Designing a nanobody against pyruvate kinase from Pasteurellaceae

The target was a protein chain listed as pyruvate kinase from Pasteurellaceae, possibly a single domain of it.

Target sequence: MKSFNLEEALKGEPVLLKNGDKGYVKFLVPDICSKNTQTEFVGYGISVDEEFYICEWDSEGNDRLYDESSIIGMWG

The binder was a nanobody of 122 residues, numbered here sequentially rather than by an antibody scheme.

Starting design: QVQLQESGGGLVQAGGSLRLSCAASGNTDGIIYTGWYRQAPGKEREFVAGILDTGGTTYADSVKGRFTISRDNAKNTVYLQMNSLKPEDTAVYYCAVIALEEDEDGDAERYWGQGTQVTVSS

The predicted pose of the binder on its target:
């Protein structure tokens, strides 16, 4: 499995989440907006039933509220 | 081009145990992730447990401490040991793998098993 690569993810390459879902990183959070959070990236996951859900990740790709949505690598 | 066969489901009393198996065949060398999911009547499929090719495991909060996922690489089989079963665990359990394709772009595909019924009676 390929390690998480932020540059490739921001180009639209999908990531693999701990729960097996495909995810997409869409935005870096600007420093001014992240003053009281550890959120660095925002995007979404797609459930196996094709439903979208918003994801927030820290600089290492971890979702601190919902660990099963943490990024574990590239989808490819 | 991966085929999956689940087995080990059945009827069990609350508090009991079952061990599910997910045997993979076909082009298994590219498997990077195996997950167990479950679907109860009228509900969406939900994640239960997953295991990486590197050995890392993840569990849904509802099963932590009761279920254990493991892998036997020699048999291309992933197991889900389910202990302390509750009526709320009643569902069809599916395994799925994510496998790298051998085509030139190297994209991964998800493949599903047919499912195995688990029924926990009170």
């Amino acid at each position: 499995m390929k390690s998480f690569n932020l540059e490739e993810a921001l180009k639209g390459e999908p990531v693999l989440l701990k729960n097996g879902d495909k995810g997409y990183v869409k935005f870096l959070v600007p420093d001014i907006c992240s003053k009281n959070t550890q959120t660095e990236f925002v995007g979404y996951g797609i459930s196996v039933d094709e439903e979208f859900y918003i994801c927030e990740w820290d600089s290492e790709g971890n979702d601190r509220l919902y660990d099963e949505s943490s990024i574990i690598g590239m989808w490819g | 081009q991966v085929q999956l066969q689940e087995s080990g489901g059945g009827l069990v009393q609350a508090g009991g145990s079952l061990r599910l198996s997910c045997a993979a065949s076909g082009n298994t060398d590219g498997i990077i992730y195996t997950g167990w999911y479950r679907q109860a009547p009228g509900k969406e499929r939900e994640f239960v447990a997953g295991i990486l090719d590197t050995g890392g495991t993840t569990y849904a909060d509802s099963v932590k401490g009761r279920f254990t996922i493991s892998r036997d690489n020699a048999k291309n089989t992933v197991y889900l040991q389910m202990n302390s079963l509750k009526p709320e665990d009643t569902a069809v359990y599916y395994c799925a793998v994510i496998a790298l394709e051998e085509d030139e772009d190297g994209d991964a595909e998800r493949y599903w098993g047919q499912g195995t019924q688990v029924t926990v009676s009170s």

The site on the target included a strand-and-loop stretch from Leu16 to Lys22, a second patch at Val48, Asp49 and Glu51, and the helical residue Glu68. Ile72 and both ends of the chain, Met1 and Met74 to Gly76, completed it. The nanobody met this surface with its three CDR loops and part of its framework.

All structures and binding outcomes described here came from computation, and none was measured. Each variant was built on the best design so far, called the current lead, and compared with it.

The first variant carried Gly106Pro in CDR3, and the predicted effect was strongly negative. Gly106 had made no lasting contact with the target, yet with proline the nanobody could not be placed reliably. The contacts did not explain this. Glycine can adopt backbone angles that proline's ring forbids, so the loop may have lost a shape it needed.

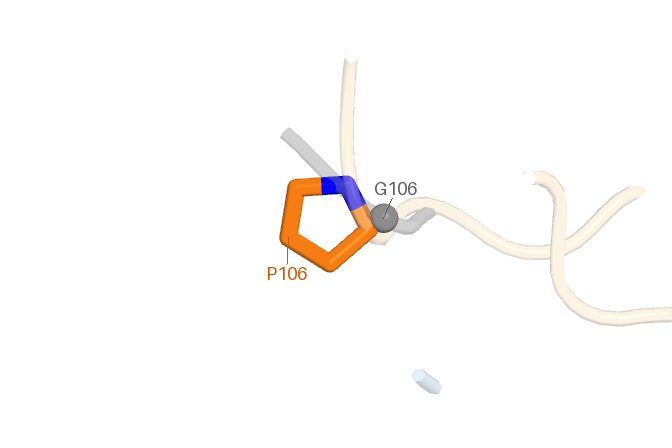
Gly106Pro is overlaid on the earlier pose with the old residue in gray and the new in orange, while target residues, blue in these close-ups, are too distant to appear. Throughout, dashed lines are the polar contacts of just the one model drawn; the text follows the consensus of the predictions, so the two can differ.

Tyr33Asp, in CDR1, also had a large negative predicted effect. The tyrosine had hydrogen-bonded to the backbone of the target's Lys18 and Gly20 and lain against Lys18, Asn19 and Gly20. With aspartate, no dependable binding mode emerged. A short, charged side chain probably could neither cover this loop nor reach the same backbone atoms.

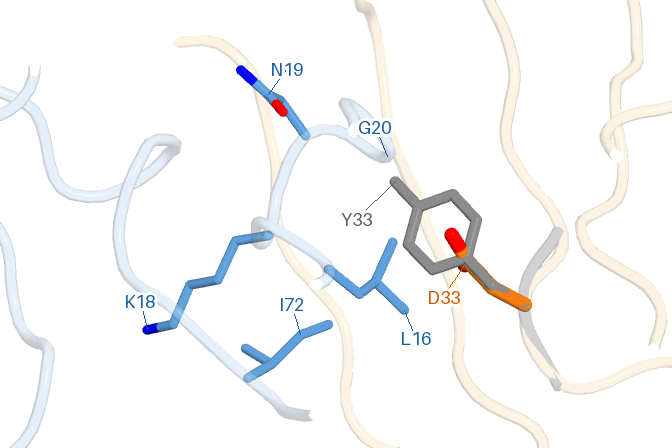
Tyr33Asp is overlaid on the earlier pose, with target residues Leu16, Lys18, Asn19, Gly20 and Ile72.

Asp105Pro and Gly106Asp were made together in CDR3, with a strongly negative predicted effect. Neither original residue had been in steady contact with the target, but the modelled complex became uncertain. Both mutations restrict the backbone, which may have altered the loop, though their contributions could not be separated.

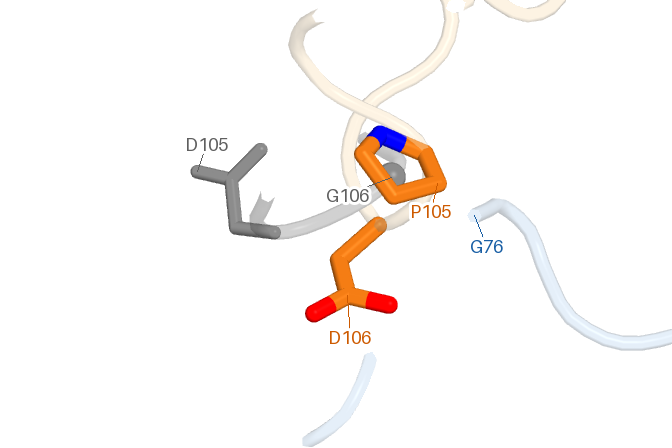
Asp105Pro and Gly106Asp are shown with the target's Gly76.

For Leu52Phe in CDR2, the predicted effect was negative and large. Leucine had rested against the target's Met1 and Ile72, whereas the phenylalanine variant had no trustworthy placement. Both side chains are hydrophobic, so shape was the likelier problem: a broad, rigid ring may not have fitted there.

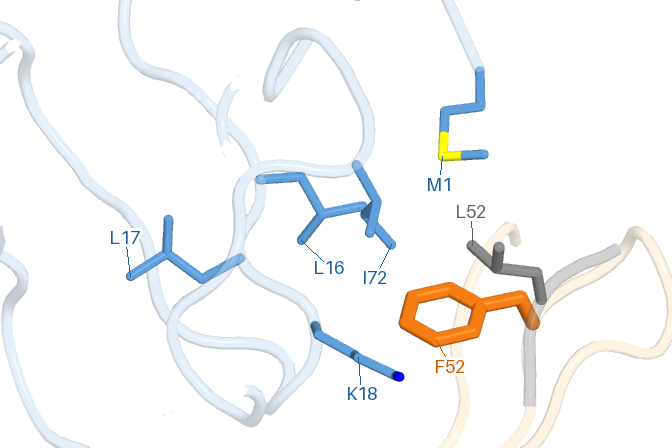
Leu52Phe is shown with target residues Met1, Leu16, Leu17, Lys18 and Ile72.

Arg110Glu reversed a charge in CDR3, and the prediction turned sharply negative. Arginine had donated a hydrogen bond to the backbone of the target's Gly20. A glutamate side chain normally cannot donate such a bond, and it would bring negative charge near the target's Asp21. Either could have contributed to the loss of a well-defined complex.

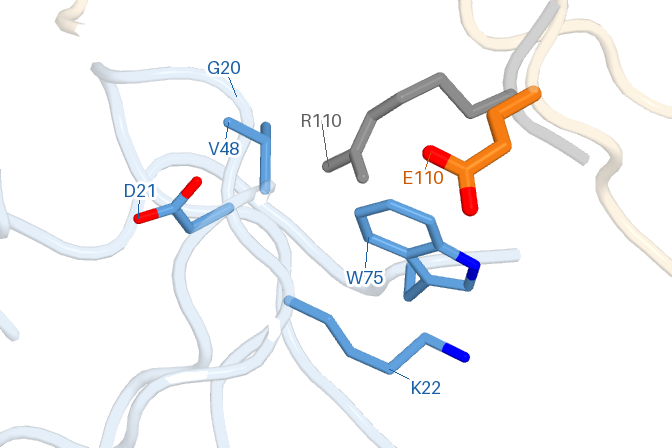
Arg110Glu is overlaid on the earlier pose, with target residues Gly20, Asp21, Lys22, Val48 and Trp75.

Leu52Met had a large positive predicted effect. Methionine touched the same target residues as leucine, Met1 and Ile72, and the neighboring binder residue Asp53 gained a hydrogen bond to the backbone of Met1. Unlike leucine or phenylalanine, methionine is slender and unbranched, which may have let CDR2 settle more comfortably against the start of the target chain. This variant became the current lead.

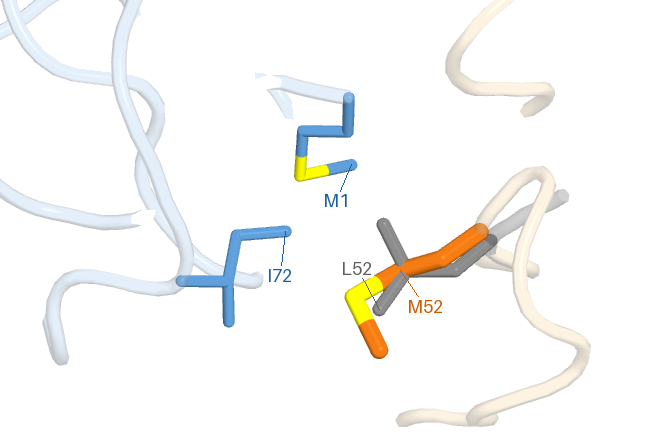
Leu52Met is shown with the target's Met1 and Ile72.

Tyr33Asp was tried again, now alongside Met52, and the predicted effect was once more strongly negative. In the current lead, the tyrosine contacted the target's Leu16, Lys18, Gly20 and Ile72 while keeping its backbone hydrogen bonds to Lys18 and Gly20. Aspartate again left the placement unresolved. The gain in CDR2 evidently could not make up for removing the ring.

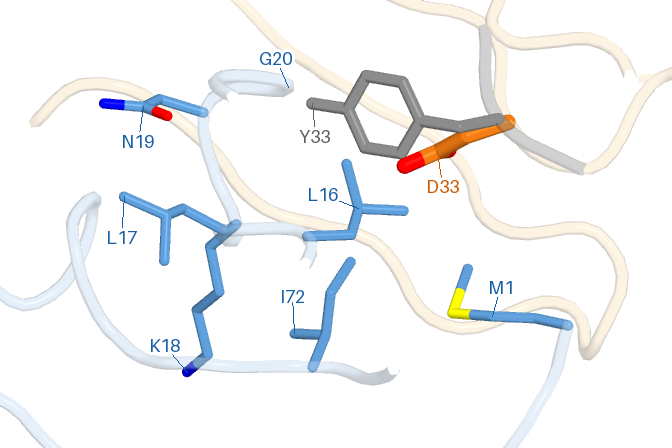
Tyr33Asp is overlaid on the lead's pose, with target residues Met1, Leu16 to Gly20, and Ile72.

Ile32Val shortened a CDR1 side chain by one carbon, and its predicted effect was heavily negative. Valine still touched the target's Met1, as isoleucine had. Elsewhere, however, the binder's Arg45 lost a hydrogen bond to the backbone of Val48, and the backbone of its Ala108 lost one to Trp75. The shorter side chain may have changed how the whole nanobody sat, showing that a mutation can matter well beyond its own contacts.

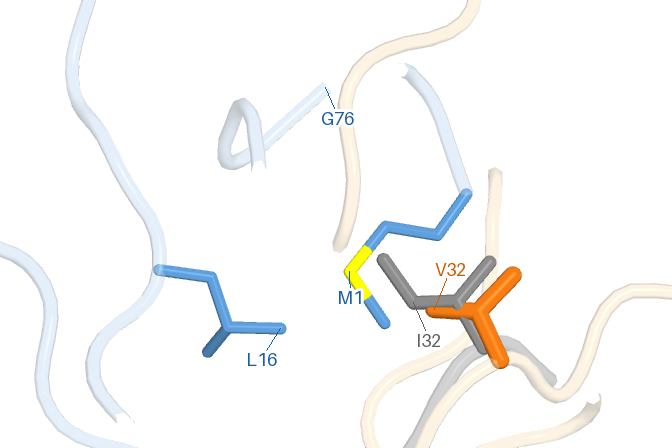
Ile32Val is shown with target residues Met1, Leu16 and Gly76.

With Gly106Thr, the predicted effect was far to the negative side. Gly106 only grazed the target's Gly76 in the current lead, yet the threonine variant could not be positioned with any certainty. So slight a contact hardly explained the result. Every variant that replaced this glycine had fared badly, suggesting that the loop needed its backbone freedom or its small size.

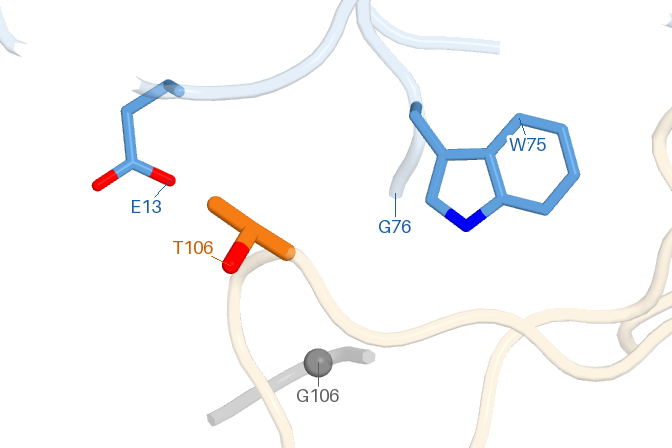
Gly106Thr is overlaid on the lead's pose, with target residues Glu13, Trp75 and Gly76.

Arg110Lys preserved the positive charge and had a strongly negative predicted effect. Arginine had still been bonded to the backbone of the target's Gly20, and lysine gave no reliable complex. Read together with Arg110Glu, this suggested that charge alone was insufficient. Arginine reaches farther than lysine, and its flat guanidinium group offers hydrogen bonds in a different geometry.

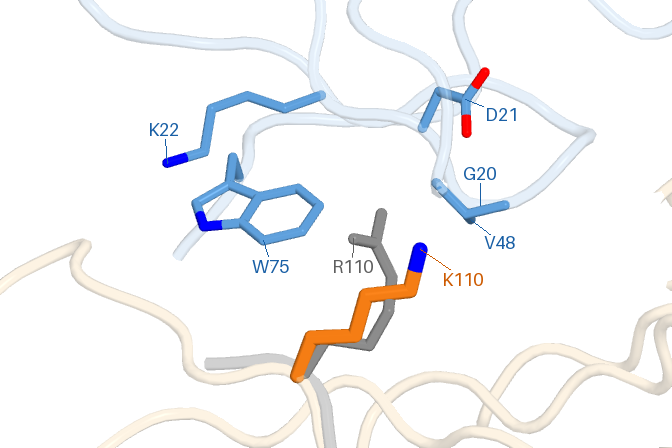
Arg110Lys is overlaid on the lead's pose, with target residues Gly20, Asp21, Lys22, Val48 and Trp75.

The predicted effect of Ile32Arg was positive. Like isoleucine, arginine lay against the target's Met1, so the contacts did not account for the gain. Its long hydrocarbon stem may have preserved the packing while bringing a positive charge toward the end of the target chain at Gly76. A preference for length would also fit the poor result with valine. This variant, carrying Arg32 and Met52, became the current lead.

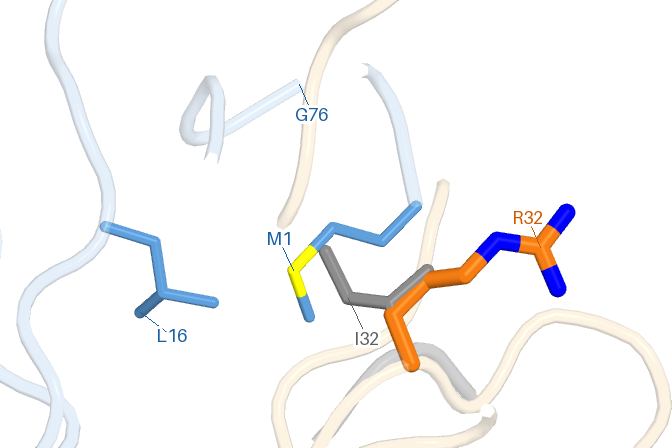
Ile32Arg is shown with target residues Met1, Leu16 and Gly76.

Arg32Lys and Met52Gln came as a pair, and their joint predicted effect was positive. Lys32 kept the contact with the target's Met1 and added hydrogen bonds to the backbone of Met74, Trp75 and Gly76. Lysine's ammonium group can donate to several oxygens at once, which plausibly suited this chain end. Gln52 touched Met1 and Ile72 as methionine had, offering a similar slim shape with a polar tip. Neither mutation was tested alone, so the credit belonged to the pair, and both were carried into the new lead.

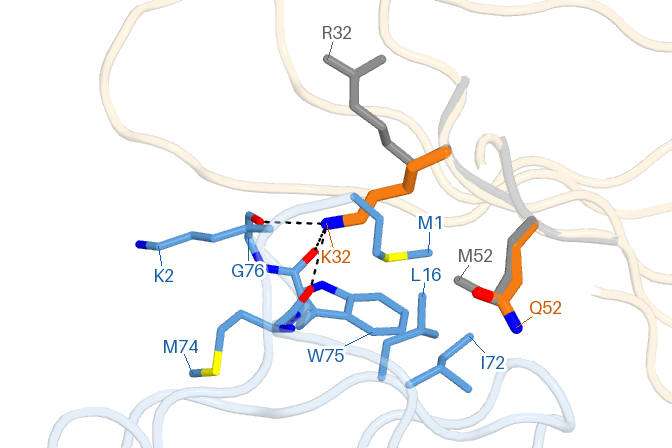
Arg32Lys and Met52Gln are shown with target residues Met1, Lys2, Leu16, Ile72, Met74, Trp75 and Gly76.

Tyr59His, in CDR2, was essentially neutral in its predicted effect. Tyrosine had only brushed the target's Glu68, and histidine did the same. Exchanging one ring for another at the edge of the interface apparently changed little, and the current lead was kept.

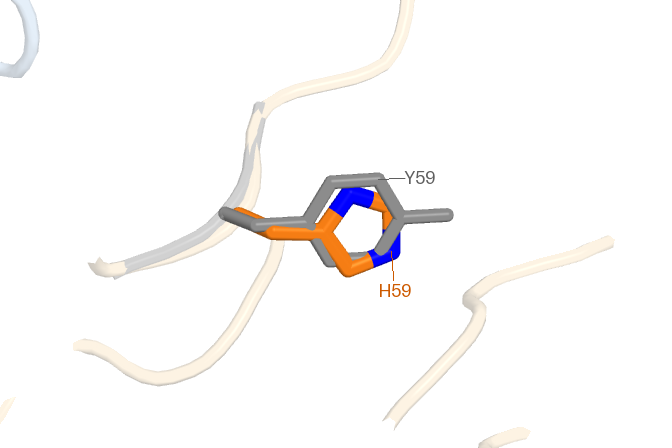
Tyr59His is shown with no target residue near enough to be drawn.

Arg110Lys was then repeated on the lead containing Lys32 and Gln52, and a large negative effect was predicted again. Here arginine rested against the target's Val48 as well as bonding to the backbone of Gly20, linking two parts of the site. With lysine, the complex was again poorly defined. The two residues were thus not interchangeable here, although both had been accommodated at position 32.

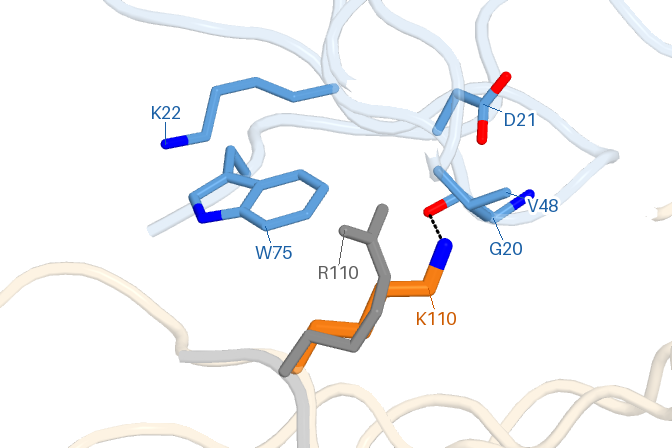
Arg110Lys is shown with target residues Gly20, Asp21, Lys22, Val48 and Trp75.

Tyr59Gly made no appreciable difference to predicted binding. Glycine gave up the faint contact with the target's Glu68 and formed no steady one of its own. Since the entire side chain could be removed, it probably contributed little to the interface. The current lead retained Tyr59.

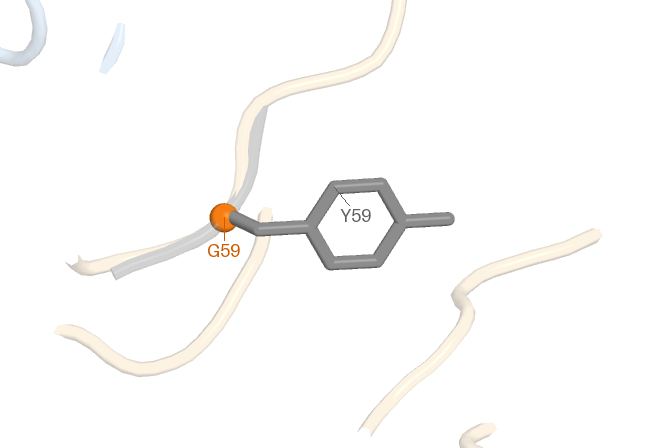
Tyr59Gly is shown with no target residue close enough to appear.

For Tyr33Lys, the predicted effect was strongly negative. Tyrosine had been touching the target's Lys18, Asn19, Gly20 and Ile72 and hydrogen-bonding to the backbone of Lys18 and Gly20. The lysine variant found no convincing placement. Because both an acidic and a basic replacement had fared badly, the likely requirement was tyrosine's broad ring and well-placed hydroxyl.

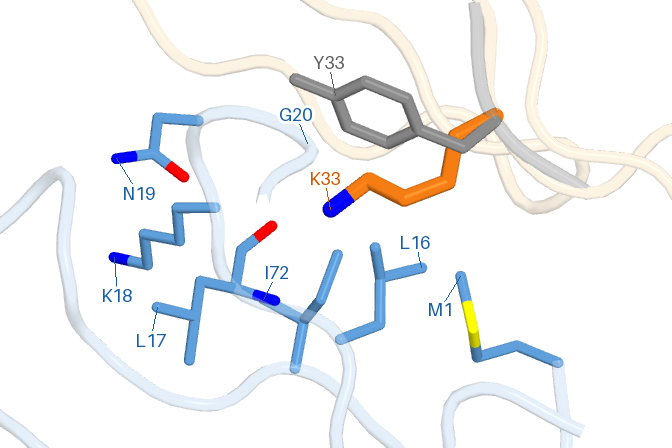
Tyr33Lys is overlaid on the lead's pose, with target residues Met1, Leu16 to Gly20, and Ile72.

Ile98Lys, in CDR3, produced a large negative predicted effect. Isoleucine had nestled against the target's Gly20 and Trp75, and with lysine the binding mode became uncertain. A glycine backbone and a tryptophan ring offer surface for close nonpolar packing, and burying a charge between them was probably costly.

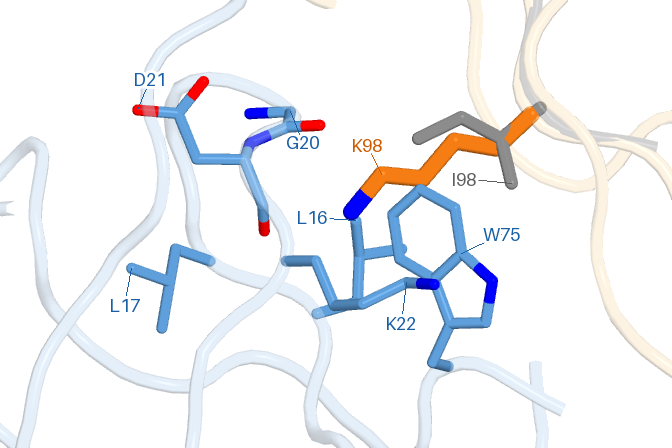
Ile98Lys is overlaid on the lead's pose, with target residues Leu16, Leu17, Gly20, Asp21, Lys22 and Trp75.

The best design overall was the variant with Lys32 and Gln52, which differed from the start by Ile32Lys and Leu52Gln. Its predicted binding was far better than that of the starting design, and its interface was modelled with confidence.

Final design: QVQLQESGGGLVQAGGSLRLSCAASGNTDGIKYTGWYRQAPGKEREFVAGIQDTGGTTYADSVKGRFTISRDNAKNTVYLQMNSLKPEDTAVYYCAVIALEEDEDGDAERYWGQGTQVTVSS

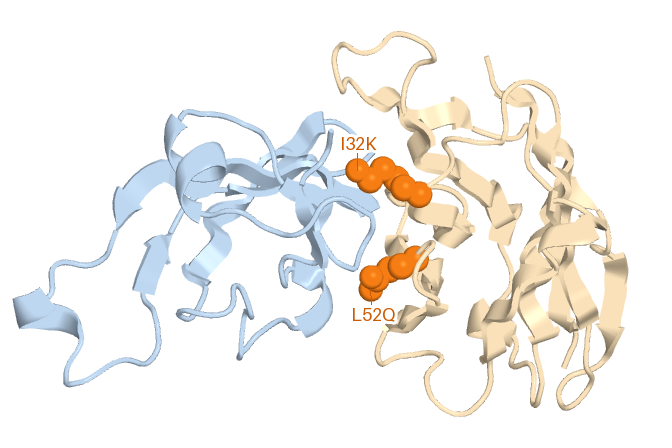
The final complex is shown with the target in pale blue, the binder in pale orange, and the side chains changed by Ile32Lys and Leu52Gln as orange spheres.

Taken together, the predictions favored a binder that hydrogen-bonded to the target's exposed backbone and packed closely around it. At the target loop from Lys18 to Gly20, they favored tyrosine at binder position 33 and arginine at 110, with nonpolar isoleucine at 98 against Gly20 and Trp75. At the target's chain ends, they favored a long, positively charged side chain at 32 and a slim, flexible one at 52. The best combination was lysine with glutamine, accompanied by a hydrogen bond from the binder's Asp53 to Met1.

Several other contacts supported the modelled interface but were never tested by mutation. The binder's Tyr37 bonded to the backbone of Asn19, its Arg45 formed a salt bridge with Asp49, its Phe47 and Trp112 lay against Glu68 and Val48 respectively, and its Ala108 backbone bonded to Trp75. Its Glu44 remained close to the like charges of Asp49 and Glu51, at an unknown cost.

Binder position 59 tolerated both replacements tried, whereas the predictions favored keeping glycine at 106 despite its scant contact. They argued against shortening the side chain at 32, placing a bulky ring at 52, introducing charge at 33 or a lysine at 98, and replacing Arg110, even with lysine.